Side-chain replacements in a nanobody against an ArsR/SmtB regulator

The target, an ArsR/SmtB family metalloregulator from Ligilactobacillus: MTIELLQKDQERAKIFKALSEVKRIEIIRYLYQSKSVHSCGDIETSLNMSKSNRSYHLKILQEVNLINVERQGQFKIISINEQPFHEFLPGFLESL

The starting binder, a 120-residue nanobody: QVQLQESGGGLVQPGGSLRLSCAASGSISTRKAFGWYRQTPGNQRELVATIISGNKTDYADSLKGRFTISRENAENTVYLQMNSLKPEDTAIYYCKYLEIRRYPGNVHYWGQGTQVTVSS

Folding the sequences together gives this model.
């Protein structure tokens, strides 16, 4: 087993663990299907989540690089990072 | 690519007003955010105002009430209305465009800047 293959399988495992929660799949679907810019507040209202619940799930998704979080003023702008999905889970986003 | 053209800077007396404009052209995304930043010599660029989807806005605390960011709905032009100007507002004002891309990642574009000078 090459070092590169082991590192990829470790990253796959982290991604699967992050996606093993229905709420996090809902967040990914929402970000993938949306045509506008979203803040953390938009996720709360659109997915009917408390602030603490939203922060918990977004942190998990961010830690494995499935979303980007970028601050602009008081806003935390949330966007999907499609690169790991295309690399490790081809077709997944399109199935949502 | 996106190009940003700022205008509206110049010399103004204390207590005066200016309106800055930033016109974005090129391949403009629906997933965008605009901001105004300013920079004085020897300092980092600081946020002045930002506007995102749904015309949600935010301002630097010290500028709230004096400055207003707005956007033309049918155009990719944003404005910064600056009232009650003070000498400390003297800076180069930059328009920033943030494009939310699904792949490979978000992109930032900056304008060339427009000088605002507040002096008697």
């Amino acid at each position: 087993m090459t070092i590169e293959l082991l590192q990829k399988d470790q990253e796959r495992a982290k991604i699967f663990k992050a996606l093993s929660e229905v709420k996090r799949i809902e967040i990914i679907r929402y970000l993938y299907q949306s045509k506008s810019v979203h803040s953390c507040g938009d996720i709360e209202t659109s997915l009917n989540m408390s602030k603490s619940n939203r922060s918990y799930h977004l942190k998990i998704l961010q830690e494995v690089n499935l979303i980007n979080v970028e601050r602009q003023g008081q806003f935390k702008i949330i966007s999907i990072n499609e690169q790991p999905f295309h690399e490790f889970l081809p077709g997944f986003l399109e199935s949502l | 690519q996106v190009q940003l053209q700022e205008s509206g800077g110049g010399l103004v007396q204390p207590g005066g007003s200016l309106r800055l404009s930033c016109a974005a052209s090129g391949s403009i995304s629906t997933r965008k955010a605009f901001g105004w930043y300013r920079q004085t010599p020897g300092n980092q660029r600081e946020l002045v105002a930002t506007i995102i989807s749904g015309n949600k806005t935010d301002y630097a605390d010290s500028l709230k009430g004096r400055f207003t960011i707005s956007r033309e709905n049918a155009e990719n032009t944003v404005y910064l209305q600056m009232n009650s100007l003070k000498p400390e507002d003297t800076a180069i004002y930059y328009c920033k465009y943030l494009e939310i891309r699904r792949y490979p990642g978000n992109v930032h574009y900056w304008g060339q800047g427009t000088q605002v000078t507040v002096s008697s």

The site centred on target strands bearing hydrophobic Val37, Phe75 and Ile77 and polar Glu70 and Gln72. The binder's CDR1 lay along the target's Ser34 to Val37 loop, CDR2 covered Phe75 and reached Asp42, and CDR3 extended to helical Tyr32, Glu82 and Gln83. Numbering is sequential along each chain and follows no antibody scheme. Nothing was measured experimentally; all structures and binding effects were computational predictions.

Each trial altered the parent, meaning the best design so far. Replacements always refer to the binder.

The first trial combined p.Ile52Val in CDR2 with p.Arg102Ser in CDR3. Predicted affinity came out behind the parent's. Ile52 had rested on target Phe75, while Arg102 had hydrogen-bonded to the target backbone and formed a salt bridge with Glu82. The variant could not be placed reliably, but serine, short and uncharged, seemed unlikely to do the arginine's work.

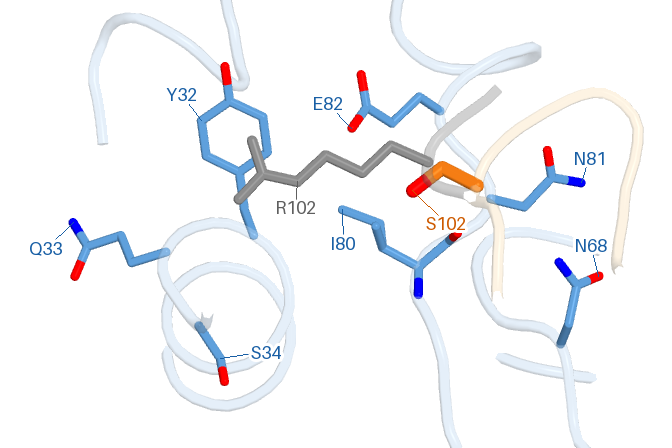
The p.Arg102Ser replacement, overlaid on the parent's pose, with the old side chain gray, the new orange, and target residues including Tyr32 and Glu82 blue. Each close-up shows one of several predicted models, with close polar atoms joined by dashes; the text goes by what most predictions agree on, which may be fewer bonds.

The next trial made p.Ile52Leu and p.Lys56Leu in CDR2. With these, the binder was predicted to hold the target more loosely. Both original residues had touched target Phe75, and Lys56 had paired with target Asp42. Leucine cannot form that salt bridge, a plausible cost, although the variant's placement was uncertain.

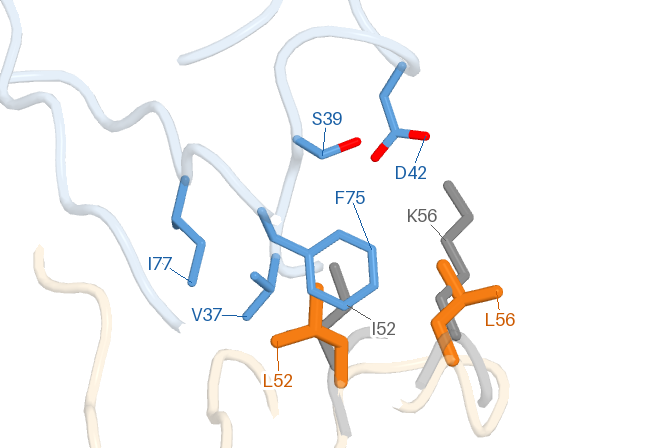
The p.Ile52Leu and p.Lys56Leu replacements near target Asp42 and Phe75.

In CDR3, p.Tyr103Trp was tried with p.Pro104Gly. The computed verdict was a greatly improved binder, which became the parent. Tyr103 had leaned on target Gln83 alone, whereas the larger tryptophan spread across Glu82, Gln83 and His86. Pro104 had made no lasting contact, and glycine only grazed Gln83. The broad ring probably covered this helix better, perhaps helped by a more flexible loop, but the two effects were not separated.

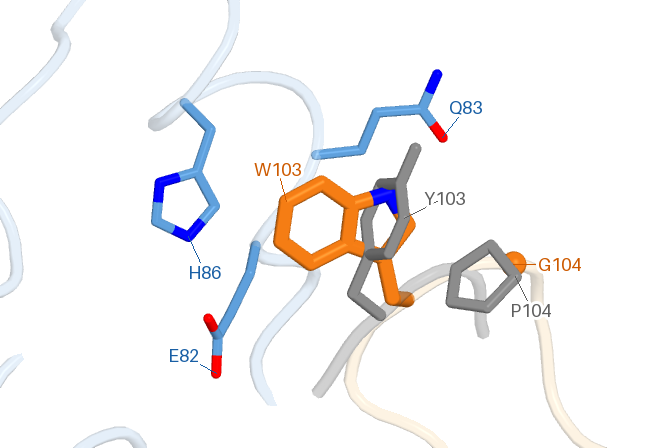
The p.Tyr103Trp and p.Pro104Gly replacements with target Glu82, Gln83 and His86.

Another CDR3 trial paired p.Leu98Tyr with p.Trp103Leu. As a result, much predicted affinity was lost. Leu98 had touched target Glu70; tyrosine hydrogen-bonded to it and also reached Gln72 and Ile77. Leu103, however, scarcely met the helix, and binder Arg102 lost its backbone bond to target Glu82. The losses around the helix apparently outweighed any gain on the strands.

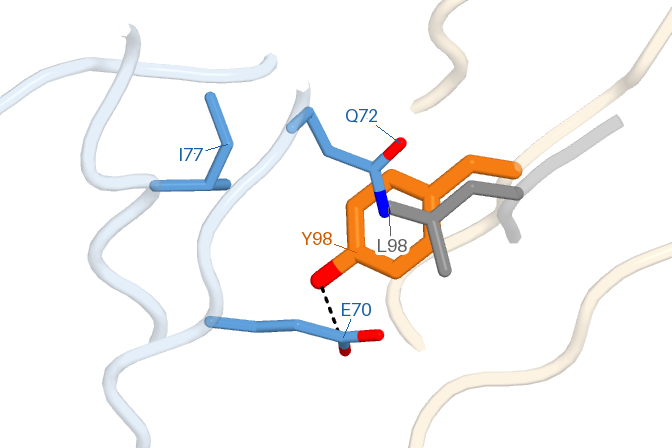
The p.Leu98Tyr replacement with target Glu70, Gln72 and Ile77.

Then came p.Gly35Asp in CDR1 with p.Arg102Asn. Next to the parent, this variant was predicted to bind worse. Asp35 hydrogen-bonded to target Gln72, which glycine had hardly reached, but binder Thr50 lost its own bond to that residue. Asn102 stayed against target Ile80 and Glu82, giving up Tyr32 and trading the salt bridge for a hydrogen bond. Either change could have been costly.

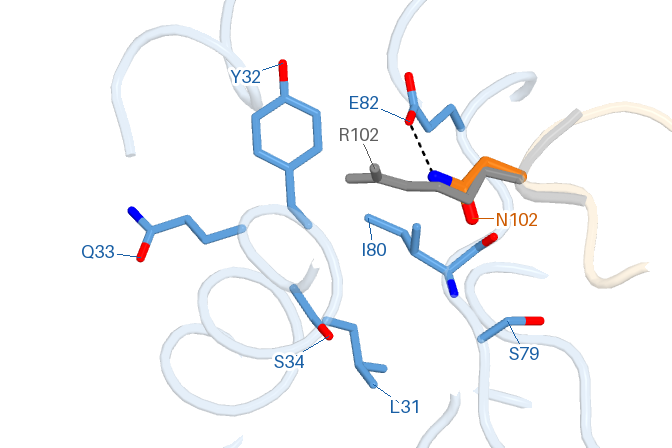
The p.Arg102Asn replacement with target Tyr32, Ile80 and Glu82.

The following trial joined p.Ser53Thr in CDR2 to p.Arg102Asn. It roughly tied with the parent on predicted affinity and was not kept. Threonine preserved serine's bond to the backbone of target Val37, shifting its packing to Ser36, and Asn102 behaved as before. This suggested that Asp35 had been the earlier liability, unless Thr53 was compensating for the missing arginine.

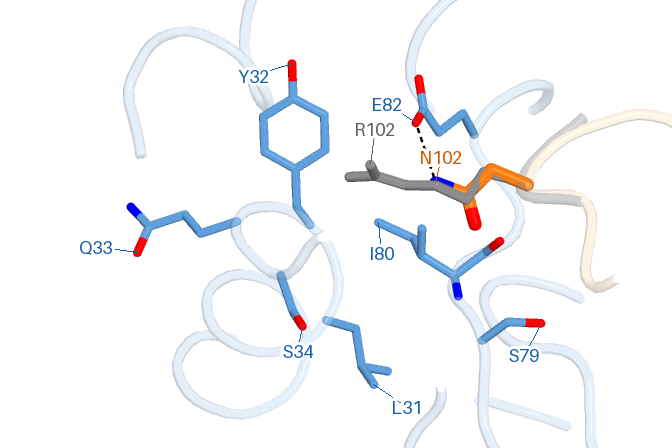
Target Tyr32, Ile80 and Glu82 around p.Arg102Asn.

Next, p.Lys56Ser, p.Ile100Pro and p.Arg102Lys were made together. Modelled affinity fell far behind the parent's. Ser56 offered target Asp42 a hydrogen bond in place of a salt bridge, and Pro100 in CDR3 left target Ile77 for Ser79. Lys102 merely rested against target Glu82, so keeping the positive charge did not preserve arginine's network here.

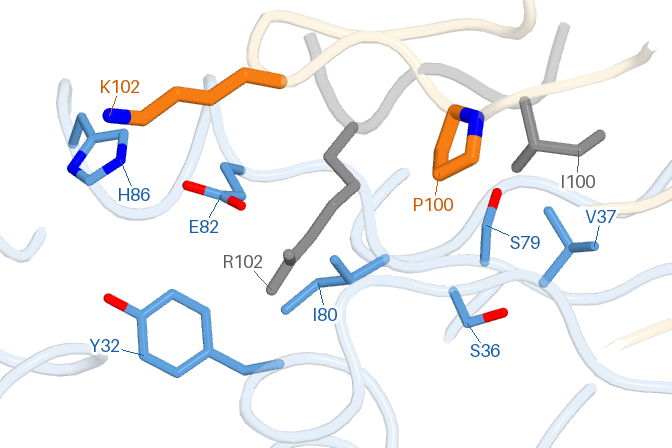
The p.Arg102Lys and p.Ile100Pro replacements with target Tyr32, Val37, Ser79 and Glu82.

A CDR2 trial combined p.Ser53Phe and p.Asp58Thr. Once they were in place, the expected binding was far looser. Ser53 and Asp58 had hydrogen-bonded to the target backbone at Val37 and Gln74, respectively. Phenylalanine lacks a hydroxyl and may have been too bulky, but no dependable structure was available to check this.

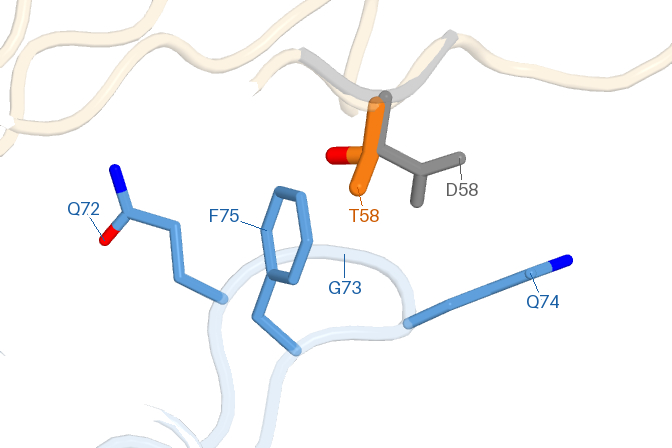
The p.Asp58Thr replacement, overlaid on the parent's pose, near target Gln74 and Phe75.

The pairing of p.Ala33Val in CDR1 with p.Ile100Val followed. The prediction was an improved binder, and both replacements were carried forward. Ala33 had only brushed the target, whereas valine packed against target Val37. Val100 retained isoleucine's contacts with target Val37 and Ile77, while target Gln72 exchanged binder Thr50 for Leu98 as a partner. Enlarging one side chain while trimming another may have fitted this hydrophobic patch more closely.

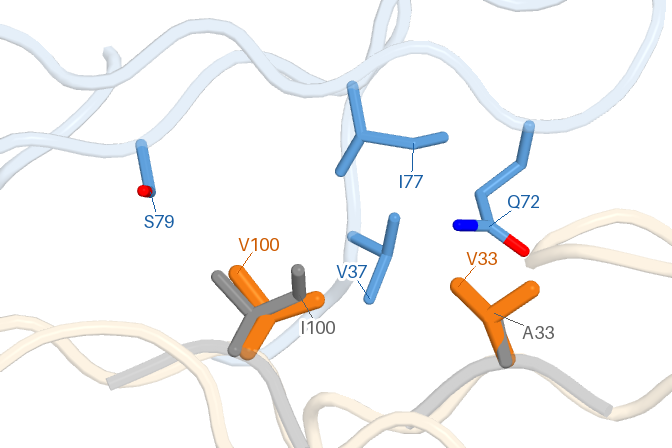
The p.Ile100Val and p.Ala33Val replacements with target Val37, Gln72 and Ile77.

The next trial made p.Arg31Leu in CDR1 and p.Asp58Ser. Predicted affinity was essentially neither gained nor lost, so the parent stayed. Leu31 packed against target Ser36 and Val37 but lacked arginine's bond to the Ser34 backbone, which binder Arg102 picked up. Ser58 kept aspartate's bond to the backbone of target Gln74 and its contact with Phe75, suggesting that a charge was unnecessary there.

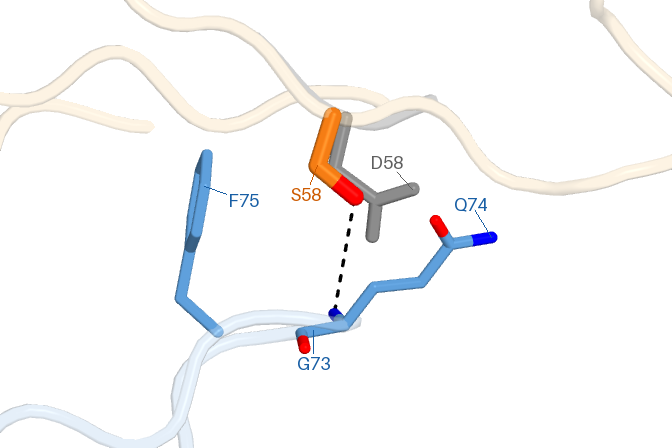
The p.Asp58Ser replacement with target Gly73, Gln74 and Phe75.

With p.Leu98Asp and p.Trp103Asp, acidic side chains entered CDR3. The variant was modelled to bind far worse than the parent. Asp98 hydrogen-bonded to target Gln72 but lost leucine's packing there and on Glu70, while Asp103 hardly met the helix that tryptophan had covered. Besides removing nonpolar surface, these replacements probably brought repulsion from target Glu70 and Glu82.

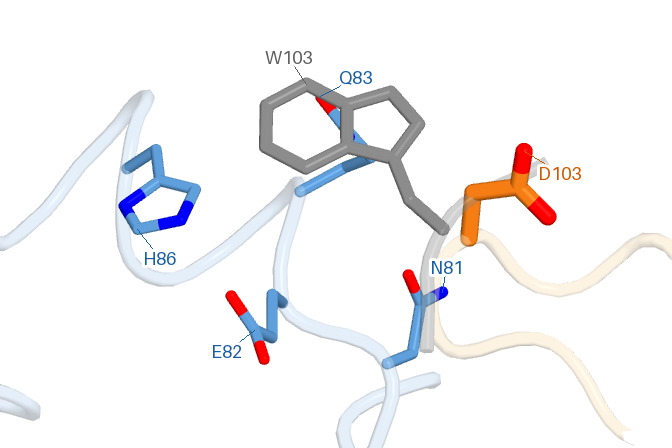
The p.Trp103Asp replacement with target Asn81, Glu82, Gln83 and His86.

Another trial combined p.Lys32Asn in CDR1 with p.Lys56Arg and p.Asp58Ser. It won on predicted affinity and became the parent. Arg56 kept lysine's contacts with target Asp42 and Phe75 and added a hydrogen bond to the Val37 backbone. Ser58 retained only target Phe75, position 32 remained marginal, and binder Val33 gained packing on target Gln72 and Ile77. Arginine's branched tip, able to serve several partners, offered a plausible explanation, though no replacement was tested alone.

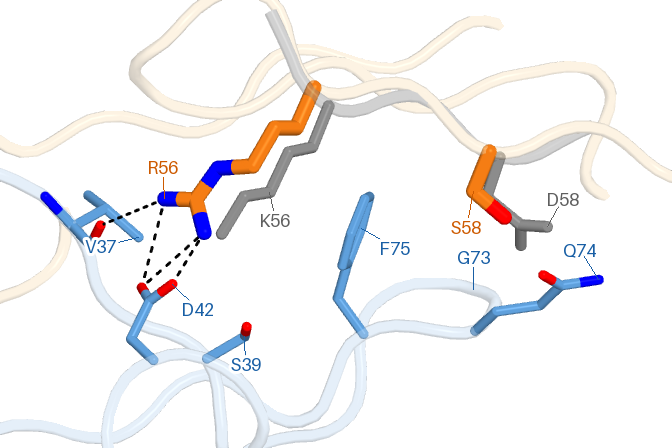
The p.Lys56Arg and p.Asp58Ser replacements with target Val37, Asp42, Gln74 and Phe75.

Then p.Thr30Ser and p.Arg31Leu in CDR1 were tried with p.Gly105Pro in CDR3. Computed affinity trailed the parent's. The bonds from Thr30 and Arg31 to the target backbone at Lys35 and Ser34 disappeared, and binder Val33 left target Val37. Position 105 made no stable contact either way. New CDR3 bonds to target Asn68 and Ser34 apparently did not compensate.

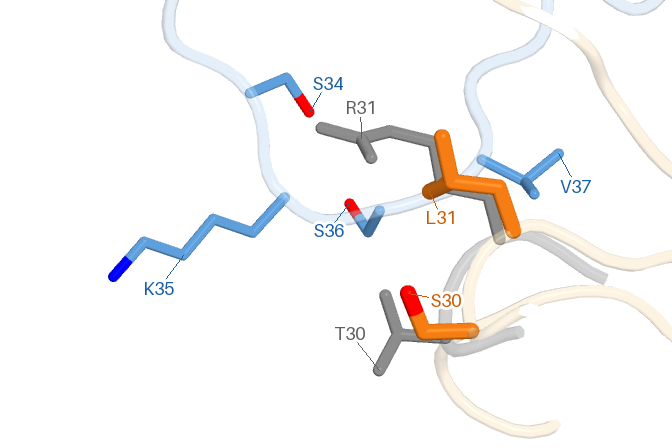
The p.Arg31Leu and p.Thr30Ser replacements along target Ser34 to Val37.

The next trial used only p.Arg31Leu and p.Gly105Pro. With this pair, the binder was again predicted to bind more loosely. Leu31 sat against target Ser36 and Val37, and Pro105 skimmed target Asn68. Thr30, although unchanged, still lost its bond to target Lys35, so that loss did not require p.Thr30Ser.

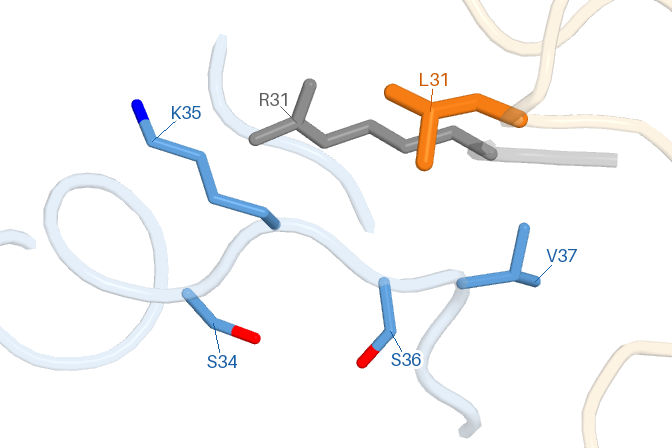
The p.Arg31Leu replacement with target Ser34, Lys35, Ser36 and Val37.

A further trial set p.Arg31Leu alongside p.Asn55Asp in CDR2 and p.Val107Ala in CDR3. The computed verdict was an impaired binder. Positions 55 and 107 had no persistent contact before or after. Binder Thr30 and Val33 again lost their holds on the target loop, and Ser53 lost its backbone bond there. The recurring pattern implicated Leu31, although its earlier tie suggested that the cost depended on the surrounding sequence.

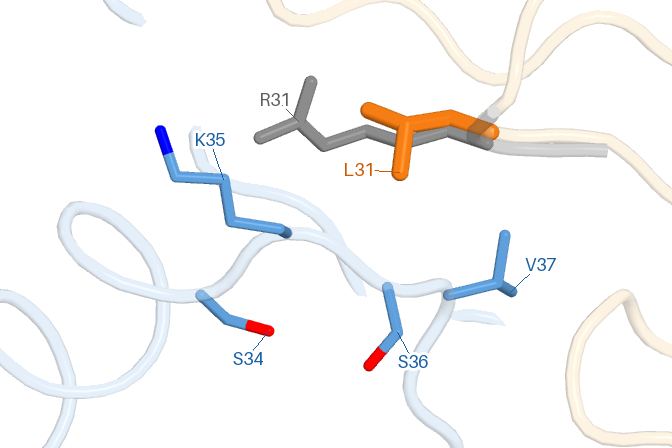
Target Ser34 to Val37 beside p.Arg31Leu.

In CDR2, p.Thr50Gln, p.Ser58Val and p.Tyr59Ile were combined. The result was a large loss of predicted affinity. Gln50 kept threonine's contact with target Phe75 and added bonds to the Gln72 and Gln74 backbone. Val58 gained packing on target Gln74, while Ile59 lost tyrosine's faint contact there. Binder Thr30 and Arg56 lost bonds to the target backbone, but this mixed picture did not explain so large a drop.

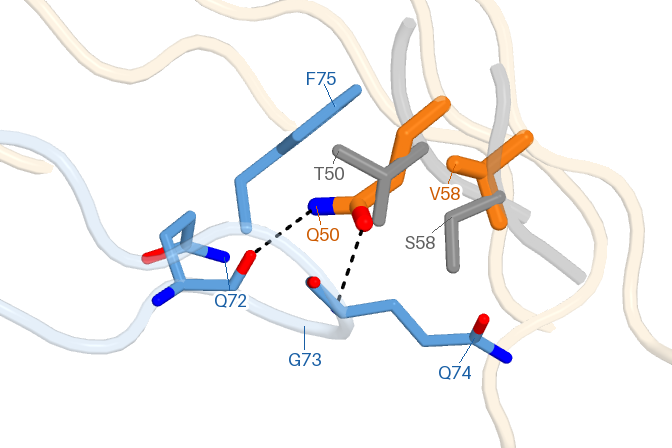
The p.Thr50Gln and p.Ser58Val replacements along target Gln72 to Phe75.

Next came p.Arg56Lys, p.Arg102Phe and p.Asn106Pro. Beside the parent, this variant was expected to bind far worse. Its placement was unresolved, leaving only chemical inference. Phenylalanine could not reproduce Arg102's salt bridge, proline could not supply Asn106's hydrogen bond from CDR3 to target Glu70, and Lys56 had previously lacked arginine's bond to target Val37.

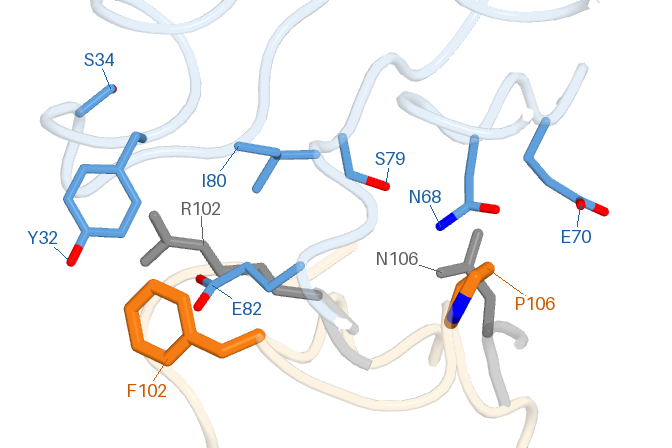
The p.Arg102Phe and p.Asn106Pro replacements near target Tyr32, Glu70 and Glu82.

A trial of p.Val33Ala, p.Val100Ile and p.Trp103Tyr restored the starting residues at those positions. It lost heavily to the parent on predicted affinity. Ala33 surrendered valine's packing on target Val37, Gln72 and Ile77, while Ile100 kept the same partners. Tyr103 still covered the helix and even hydrogen-bonded to target His86. Closeness of fit probably mattered more than that added bond.

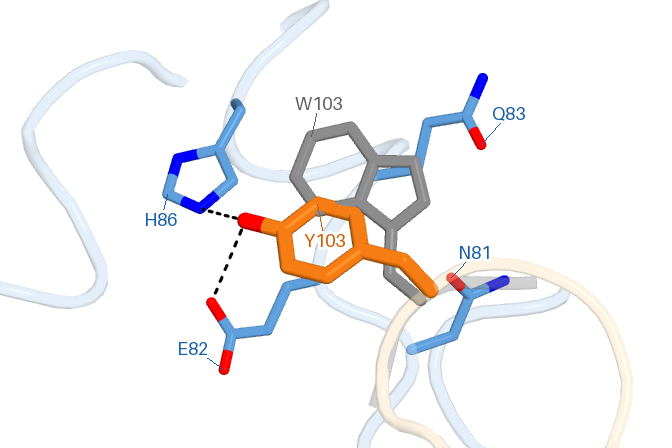
The p.Trp103Tyr replacement with target Glu82, Gln83 and His86.

The best design overall carried p.Lys32Asn, p.Ala33Val, p.Lys56Arg, p.Asp58Ser, p.Ile100Val, p.Tyr103Trp and p.Pro104Gly. It was predicted to bind far better than the starting nanobody, with a confidently modelled interface.

Its sequence: QVQLQESGGGLVQPGGSLRLSCAASGSISTRNVFGWYRQTPGNQRELVATIISGNRTSYADSLKGRFTISRENAENTVYLQMNSLKPEDTAIYYCKYLEVRRWGGNVHYWGQGTQVTVSS

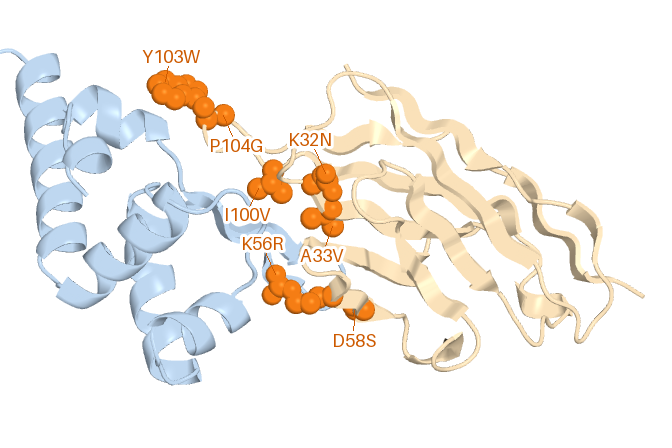
The whole final complex, with the target pale blue, the binder pale orange, and side chains that differ from the start as orange spheres.

Against this target, the predictions favored a broad aromatic side chain at binder position 103, best supplied by tryptophan beside Gly104, over target Glu82, Gln83 and His86. They favored compact hydrophobic residues at the centre, with binder Val33 and Val100 on target Val37 and Ile77, Ile52 on target Phe75, and Leu98 against target Glu70 and Gln72. Around these, the preferred design used binder Arg56 and Arg102 to meet target Asp42 and Glu82, although Asn102 was tolerated in one pairing. It also kept hydrogen-bond donors at binder positions 30, 31 and 53 for the target loop's backbone, and at 106 and 108 for target Glu70.

The predictions disfavored combinations that put acidic residues at binder positions 35, 98 or 103, shrank Trp103, removed the positive charge at 56, or placed a bulky ring at 53. Variants with new CDR3 prolines, and most with Leu31, also fared poorly. Because replacements always came in groups, each single-position preference remained an inference.